# Nanobody design against a tetracyclin repressor-like domain

The target is an Actinomycetes tetracyclin repressor-like C-terminal group 31 domain-containing protein.

Target sequence: MLDAVVERFSERERRNWEEIAVRSAPRTADELALAMTLFAHEATTTHRTLTLARYAILVESGTQPALRARLLATGAQVNEWFHVWLRLAGSDDPERHAPILMNHWTGVVLHELAIPDPAFDPSEQLKALVAAIVGERVGT

Starting nanobody, numbered sequentially along the chain: QVQLQESGGGLVQAGGSLRLSCVASGRISENMPVVWFRQAPGKERKFVAAIQRPLIYYAESVKGRFTISRDNAKNTVHLQMNSLKPEDTAVYYCHSFSFFFGNPYWGKGTQVTVSS

Co-folded model of the target and the binder:
């Protein structure tokens, strides 16, 4: 039962990323930061319950090797789409940049889920982070 | 299925104003983003403005001149464009997407032409 639920969530996440990444790919560092901001807002408001369920499953996978293996395989495919966004937004090293951005994004989302702020708007911090990573290399 | 339709484009002199509308045929949650892009012939699509209540964002090139707003009762997003310049000439598209459900929605675009 838990195994079937994880497979369904993972496939839904993969499909969503593929469709968004292909059609809505950002073309600049600022557009990438905006997309990450909009996703954080969606994850913490419209889809709060789904996001909470996803993180609960991820934590559970730490004690269930078969579940962990399936999550890692699905996560690798989603990570590949984020690499495409990074390259199109101006990154010269998506493999190094992607975990920095995604780890920060995850922390922002988890913190908002735990302690909701009616004024939640991570746009300036994400803009600064993306610019520091991507914009530094585009200009040189 | 949700479909988007832009309207309100046209020909206007520099310094003039236009108001674009993006009407959705189905219900769109006020938390789903609606994004305006524009594309001039032979150029890359560029971000203009986004609304995902209560958050509003503008490209630097339009800040102070353009205002995005949302009328949830009419399922419509507006882009008020003031102090128009020839470089604002483009086809304007509205777009909506969901990180979780996919199915990004694109309109067919509305032409805005700003003459000198």
């Amino acid at each position: 039962m838990l195994d079937a639920v994880v497979e369904r969530f993972s496939e839904r996440e993969r499909r969503n990323w593929e469709e968004i990444a292909v059609r809505s790919a950002p073309r600049t560092a600022d557009e990438l930061a905006l997309a990450m901001t909009l996703f954080a807002h969606e994850a913490t408001t419209t889809h709060r319950t789904l996001t909470l369920a996803r993180y609960a499953i991820l934590v559970e996978s730490g004690t269930q090797p078969a579940l962990r293996a399936r999550l890692l395989a699905t996560g690798a495919q989603v990570n590949e789409w984020f690499h495409v966004w990074l390259r199109l937004a101006g990154s010269d090293d998506p493999e190094r940049h992607a975990p920095i951005l995604m780890n920060h994004w995850t922390g922002v989302v988890l913190h908002e889920l735990a302690i909701p702020d009616p004024a939640f708007d991570p746009s300036e911090q994400l803009k600064a982070l993306v610019a520091a990573i991507v914009g530094e290399r585009v200009g040189t | 299925q949700v479909q988007l339709q832009e309207s309100g484009g046209g020909l206007v002199q520099a310094g003039g104003s236009l108001r674009l509308s993006c009407v959705a045929s189905g219900r769109i949650s006020e938390n789903m983003p609606v994004v305006w892009f524009r594309q001039a012939p032979g150029k890359e699509r560029k971000f203009v403005a986004a609304i995902q209540r209560p958050l509003i964002y503008y490209a630097e090139s339009v800040k102070g001149r353009f205002t995005i707003s949302r009328d949830n009762a009419k399922n419509t997003v507006h882009l008020q464009m003031n102090s128009l310049k020839p470089e604002d000439t483009a086809v304007y598209y509205c777009h909506s997407f969901s990180f979780f459900f996919g199915n990004p929605y694109w309109g067919k675009g509305t032409q805005v032409t700003v003459s000198s």

Every structure and binding outcome described here comes from computation, not measurement.

## The CDRs along the target's helices

The first step puts leucine in place of the nanobody's Pro33 (CDR1), proline in place of Ala50 and asparagine in place of Tyr57 (both CDR2), and alanine in place of Ser98 (CDR3). On the target, Pro33 touches Leu38, Ala50 grazes Leu34 and Ser98 hydrogen-bonds to Glu42, while Tyr57 lies against Leu34, Thr37, Leu38 and Ser123 and hydrogen-bonds to Asp121. The result is a large predicted loss against the starting design. No reliable pose emerges, and no single swap can be blamed.

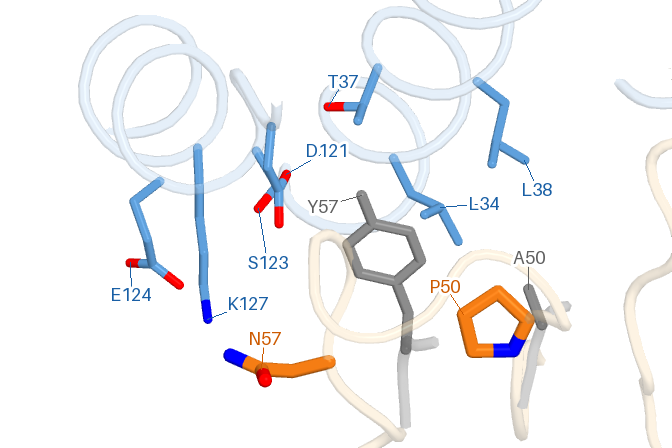
Asparagine at 57 and proline at 50, laid onto the earlier pose near target Leu34, Leu38 and Asp121, with old side chains gray, new ones orange and target residues blue. Here and below, any dashes link polar atoms that lie close in one sampled model; the text follows the consensus of the predictions, so the two can differ.

Next comes aspartate in place of CDR3's Pro104, which has no lasting target contact. The swap is predicted to be beneficial, and this design becomes the current lead. Asp104 rests on the target's Ile20, forms a salt bridge with Arg23 and hydrogen-bonds to Ser24. Its short, negative side chain probably satisfies polar partners that proline cannot.

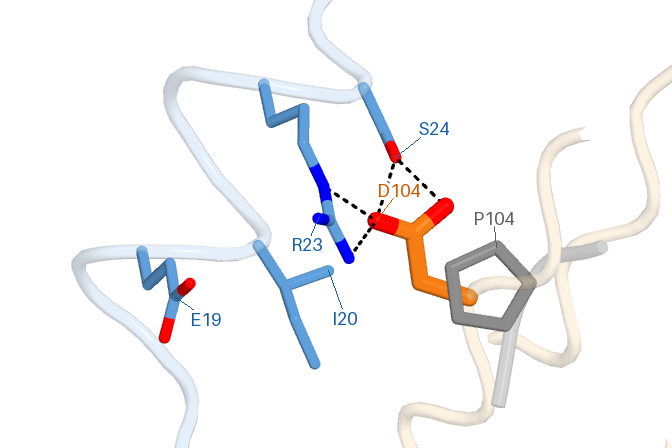
Aspartate in place of Pro104, near target Ile20, Arg23 and Ser24.

Valine in place of Phe97 and arginine in place of Phe99 alter two CDR3 rings. Phe97 contacts the target's Ile20, Ser24, Phe39, Trp81 and Trp85; Phe99 meets Phe39, Val78 and Trp81, and its backbone bonds to Glu42. The calculation strongly disfavors the pair and cannot place the nanobody with confidence. Shrinking one side chain and charging the other plausibly suits this oily patch poorly.

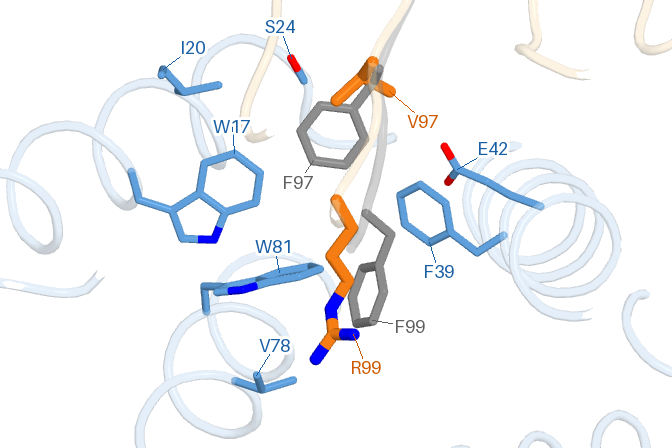
Valine at 97 and arginine at 99, near target Ile20, Phe39 and Trp81.

The following step has isoleucine in place of Tyr57, glycine in place of Phe97, leucine in place of Phe101 and aspartate in place of Asn103. Tyr57 and Phe97 sit as described; further along CDR3, Phe101 touches the target's His47 and Leu50, and Asn103 has no steady partner. A large loss is predicted. Ile57 gives up target Leu38 and Asp121, Leu101 keeps only His47, and neither Gly97 nor Asp103 holds a contact. Removing the Phe97 ring is a likely contributor, though it is not tested alone.

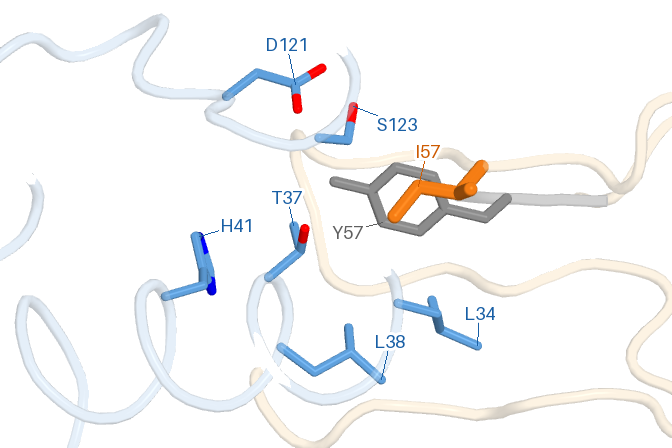
Isoleucine in place of Tyr57, near target Leu34, Thr37 and Asp121.

## Around the target's His41 and Glu42

In CDR2, Gln52 lies against the target's Leu38 and His41 and hydrogen-bonds to the Leu38 backbone. Arginine in its place is predicted to be neutral and is not kept. The longer side chain stays on target His41 and reaches Thr45 and Thr46 with hydrogen bonds, but leaves Leu38, so the changes may cancel.

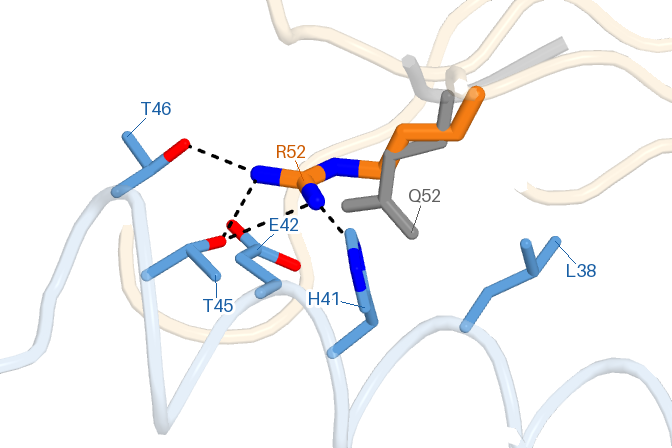
Arginine in place of Gln52, near target His41, Thr45 and Thr46.

Another step puts tyrosine in place of Ser98, which bonds to the target's Glu42, and isoleucine in place of CDR3's Gly102, which skims its Arg12, Ile20 and Trp81. Together they are predicted to be highly deleterious. No dependable pose remains, perhaps because the loop lacks room for the added bulk.

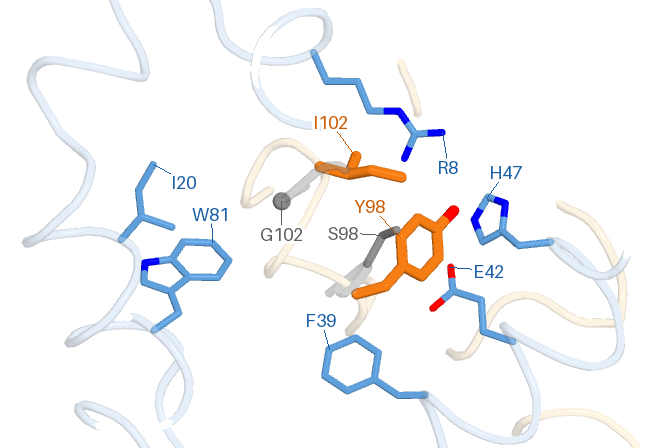
Tyrosine at 98 and isoleucine at 102, near target Ile20, Glu42 and Trp81.

Proline in place of Phe99 removes the ring that meets the target's Phe39, Val78 and Trp81. The calculation is indifferent, and the current lead stays. Pro99 loses target Val78 and the backbone bond to Glu42 but retains Phe39 and Trp81, suggesting that a smaller nonpolar residue can serve here.

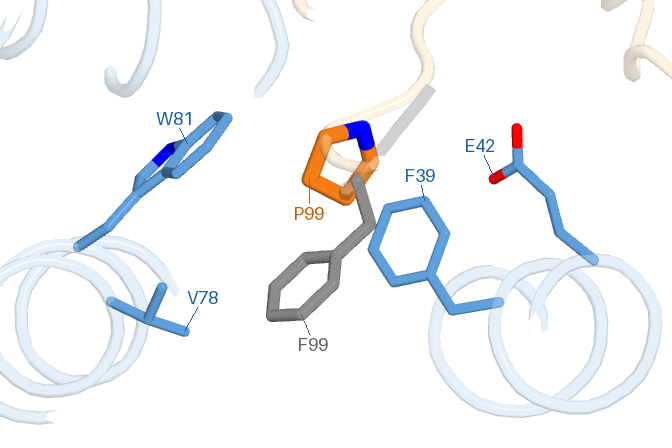
Proline in place of Phe99, near target Phe39, Glu42 and Trp81.

The next step combines phenylalanine in place of Tyr57, proline in place of Phe97, leucine in place of Phe100 and glycine in place of Phe101. Phe100, in CDR3, covers the target's Glu42, Ala43 and His47, and the others sit as before. The predicted loss is large, with no trustworthy pose. Stripping so much aromatic surface from CDR3 may be responsible.

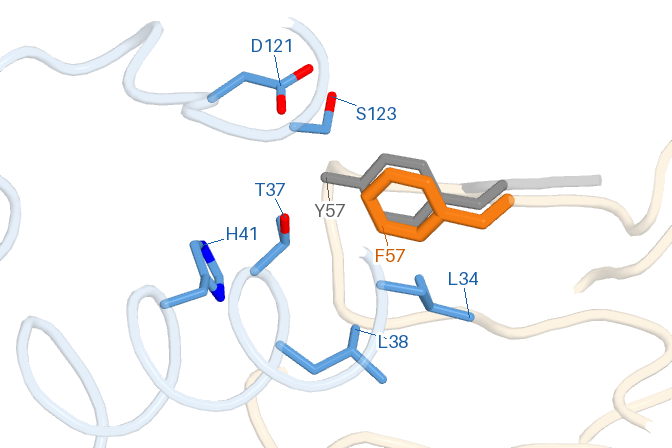
Phenylalanine in place of Tyr57, near target Leu34, Leu38 and Asp121.

## CDR3 near the target's Arg23 and His47

Tyrosine in place of Asp104 replaces the residue that engages the target's Ile20, Arg23 and Ser24. This swap is disfavored by the calculation. Tyr104 keeps only Ile20, and the nanobody's Phe97 slips off target Ser24, Trp81 and Trp85. The lost charge pairing and hydrogen bond probably matter.

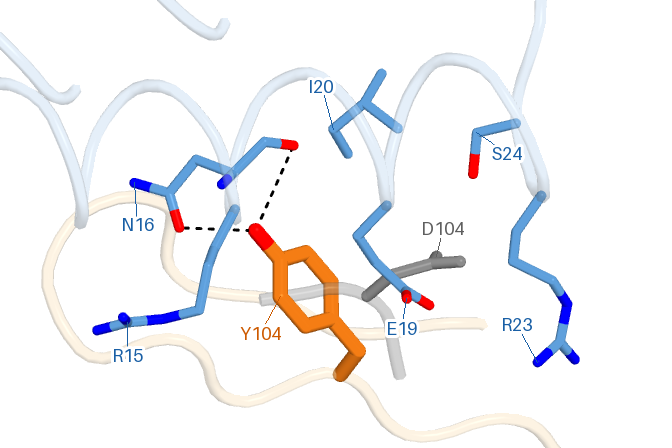
Tyrosine in place of Asp104, near target Ile20, Arg23 and Ser24.

Asparagine in place of Asp104 then accompanies isoleucine in place of CDR1's Val35, which only brushes the target's Leu38. A predicted loss follows. Ile35 settles against target Leu38, and Asn104 keeps Ile20 and Ser24 but not the Arg23 salt bridge, which again suggests that the charge counts.

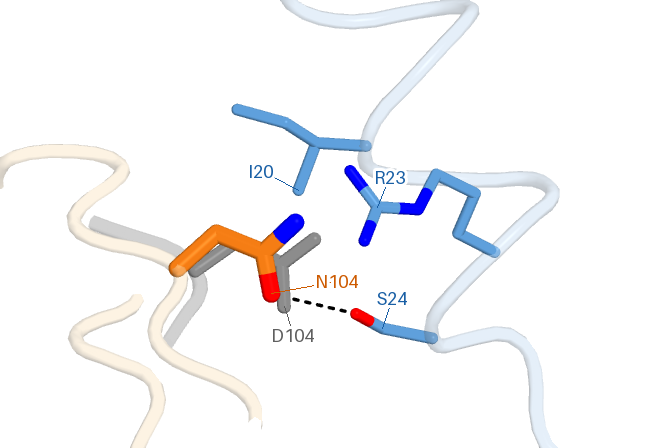
Asparagine in place of Asp104, near target Ile20, Arg23 and Ser24.

Proline in place of Glu30, a CDR1 residue without steady contact, joins isoleucine in place of Tyr57, leucine in place of Phe101 and aspartate in place of Asn103. The set is predicted to be deleterious. Ile57 retains only the target's Leu34 and Ser123, Leu101 only His47, and Pro30 and Asp103 stay unengaged. Thinner packing is a possible cause, but the swaps cannot be separated.

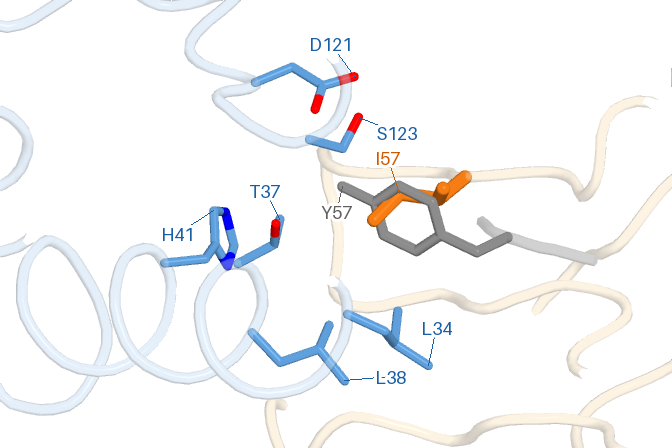
Isoleucine in place of Tyr57, near target Leu34, Asp121 and Ser123.

A further step pairs leucine in place of Phe101, which touches the target's His47 and Leu50, with threonine in place of the unengaged Asn103. The calculation favors the pair, making this the current lead. Leu101 touches only target His47 and Thr103 finds no steady partner, so the contacts do not explain the gain.

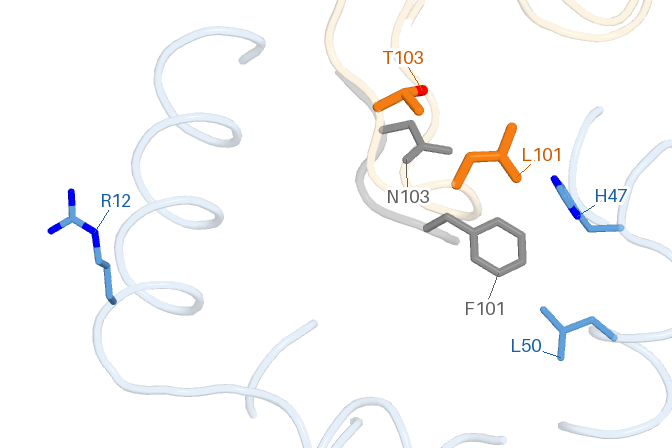
Leucine at 101 and threonine at 103, near target Arg12, His47 and Leu50.

Isoleucine in place of Tyr57 and asparagine in place of Asp104 alter the side chains that bond to the target's Asp121 and Arg23, respectively. The outcome is a large predicted loss. No credible pose is found, possibly because both polar links go at once.

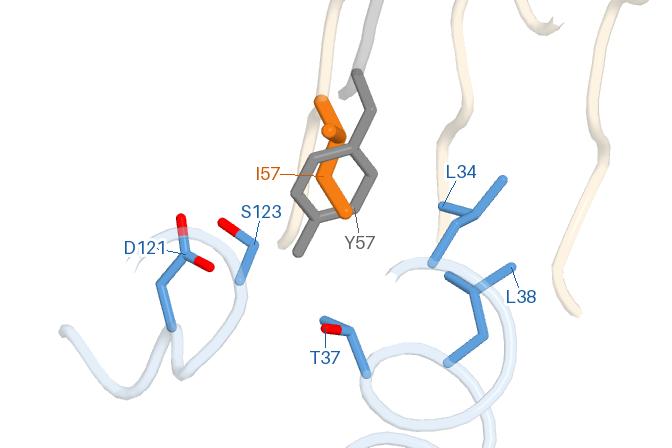
Isoleucine in place of Tyr57, near target Leu34, Thr37 and Asp121.

Asparagine in place of Asp104, the partner of target Ile20, Arg23 and Ser24, is then tried alone. It is strongly disfavored by the calculation. Asn104 merely rests against Arg23, and the nanobody's Phe97 loses target Ile20, Ser24 and Trp81. Since the two side chains are similar in size, this is the clearest sign that the negative charge matters, and it could account for the previous step too.

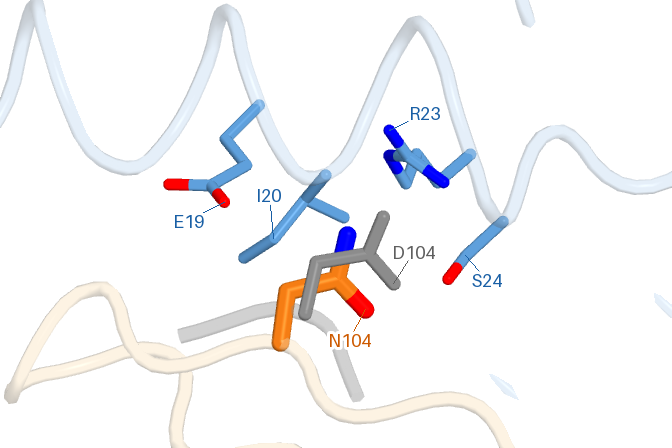
Asparagine in place of Asp104, shown with target Glu19, Ile20, Arg23 and Ser24.

## CDR1 and CDR2 from the target's Leu34 to Thr46

Tyrosine goes in place of CDR2's Leu55, which contacts the target's His41 and Asp121, and valine in place of Tyr57, which spans Leu34, Thr37, Leu38, Asp121 and Ser123. The prediction is a loss. Tyr55 lies on target Thr37, Leu38 and His41, but Val57 hardly reaches Leu34. Valine may be too short to cover this surface.

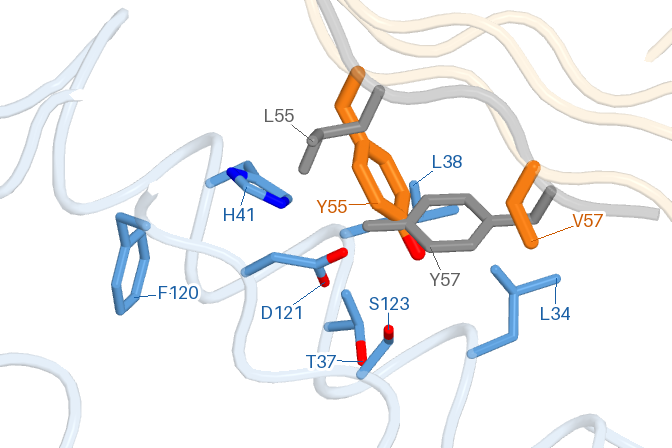
Tyrosine at 55 and valine at 57, near target Leu34, Thr37, His41 and Asp121.

The next step brings alanine in place of Pro33, arginine in place of Gln52, isoleucine in place of Tyr57 and glutamate in place of Thr103. The first three old residues all touch the target's Leu38, while Thr103 has no steady partner. The combination gives a predicted gain and becomes the current lead.

Ala33 keeps target Leu38, Ile57 covers Leu34, Thr37 and Ser123, and Glu103 remains free. Arg52 hydrogen-bonds to target His41, Thr45 and Thr46 and lies against Glu42. The nanobody's Asn31 and Phe37 gain target Thr46 and Glu31, respectively, while its Phe97 leaves Ile20, Ser24 and Trp81. Arginine alone was neutral earlier, so the benefit may depend on the combination.

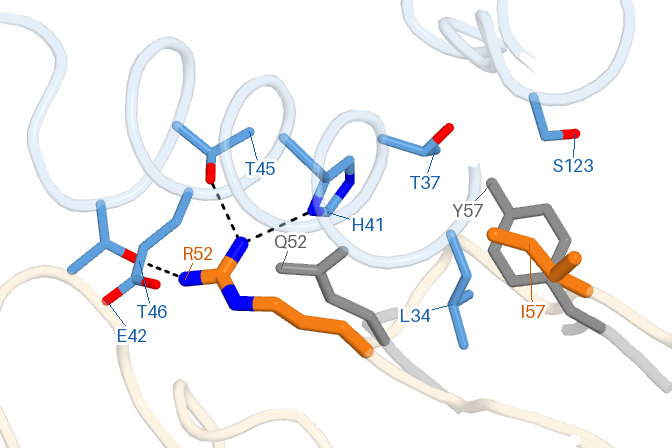
Arginine at 52 and isoleucine at 57, near target Leu34, His41, Thr45 and Thr46.

Threonine in place of Ile28 changes a CDR1 residue with no lasting target contact. The swap is predicted to be neutral and is not carried forward. Thr28 also stays clear of the target, which probably explains the lack of effect.

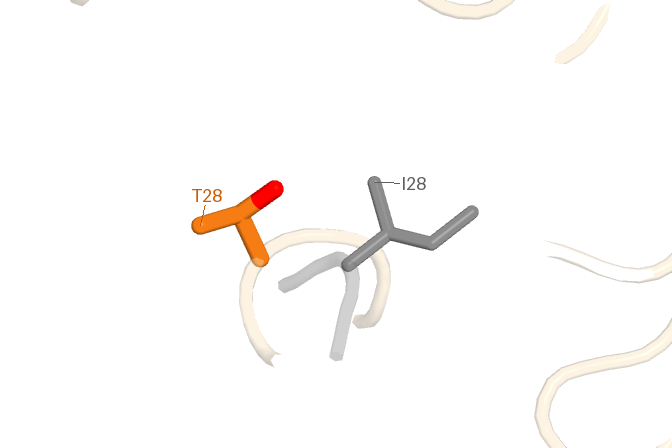
Threonine in place of Ile28, with no target residue close enough to draw.

Methionine in place of both Val35 and CDR2's Ile56 comes with glutamine in place of Arg52 and glycine in place of Ser98. On the target, Val35 grazes Leu34 and Leu38, Ile56 grazes Asp121, Arg52 bonds to His41, Thr45 and Thr46, and Ser98 bonds to Glu42. The set is predicted to be highly deleterious. Met35 meets target Leu38, Met56 holds no contact, Gln52 bonds to Leu38 and His41 but misses the threonines, and Gly98 barely reaches Glu42. The lost hydrogen bonds are a plausible cause.

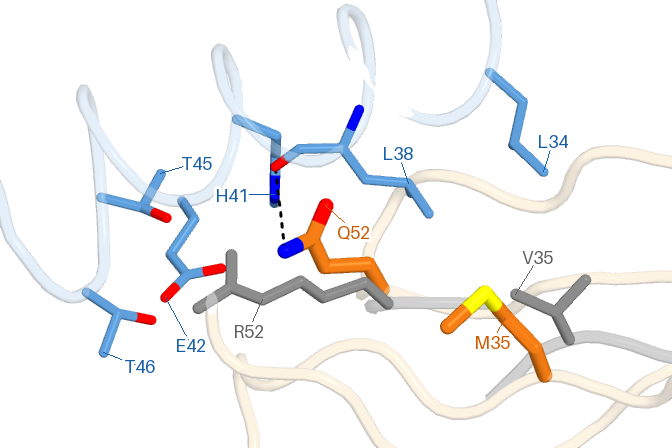
Glutamine at 52 and methionine at 35, near target Leu38, His41, Thr45 and Thr46.

## The whole interface

The best design carries Ala33, Arg52, Ile57, Leu101, Glu103 and Asp104. It shows a large predicted gain over the start, with a confidently modelled interface.

Final sequence: QVQLQESGGGLVQAGGSLRLSCVASGRISENMAVVWFRQAPGKERKFVAAIRRPLIIYAESVKGRFTISRDNAKNTVHLQMNSLKPEDTAVYYCHSFSFFLGEDYWGKGTQVTVSS

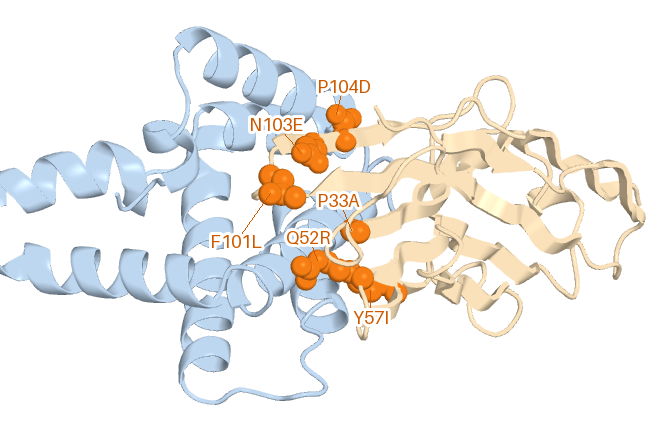
The final complex, with the target pale blue, the nanobody pale orange and side chains that differ from the start as orange spheres.

The predictions most clearly favor a short, negative side chain at nanobody position 104, facing the target's Arg23 and Ser24. They also favor nonpolar CDR3 residues: Phe97, Phe99 and Phe100 together cover target Ala35, Leu38, Phe39, Ala43, Leu50 and Trp85, although proline is tolerated at 99 in an earlier lead. A small hydrogen-bonding Ser98 fits target Glu42, and every variant replacing it fares much worse, always alongside other swaps.

In CDR2, the favored combination has a long hydrogen-bond donor at 52, reaching target His41, Thr45 and Thr46, and a sizeable nonpolar residue at 57, over Leu34 and Thr37. The framework adds modelled salt bridges from its Arg45, Glu60 and Lys63 to target Glu31, Lys127 and Glu124, respectively. The calculations argue against removing the charge at 104 and, from combined swaps only, against shrinking Phe97, crowding positions 98 and 102 or shortening 57 to valine.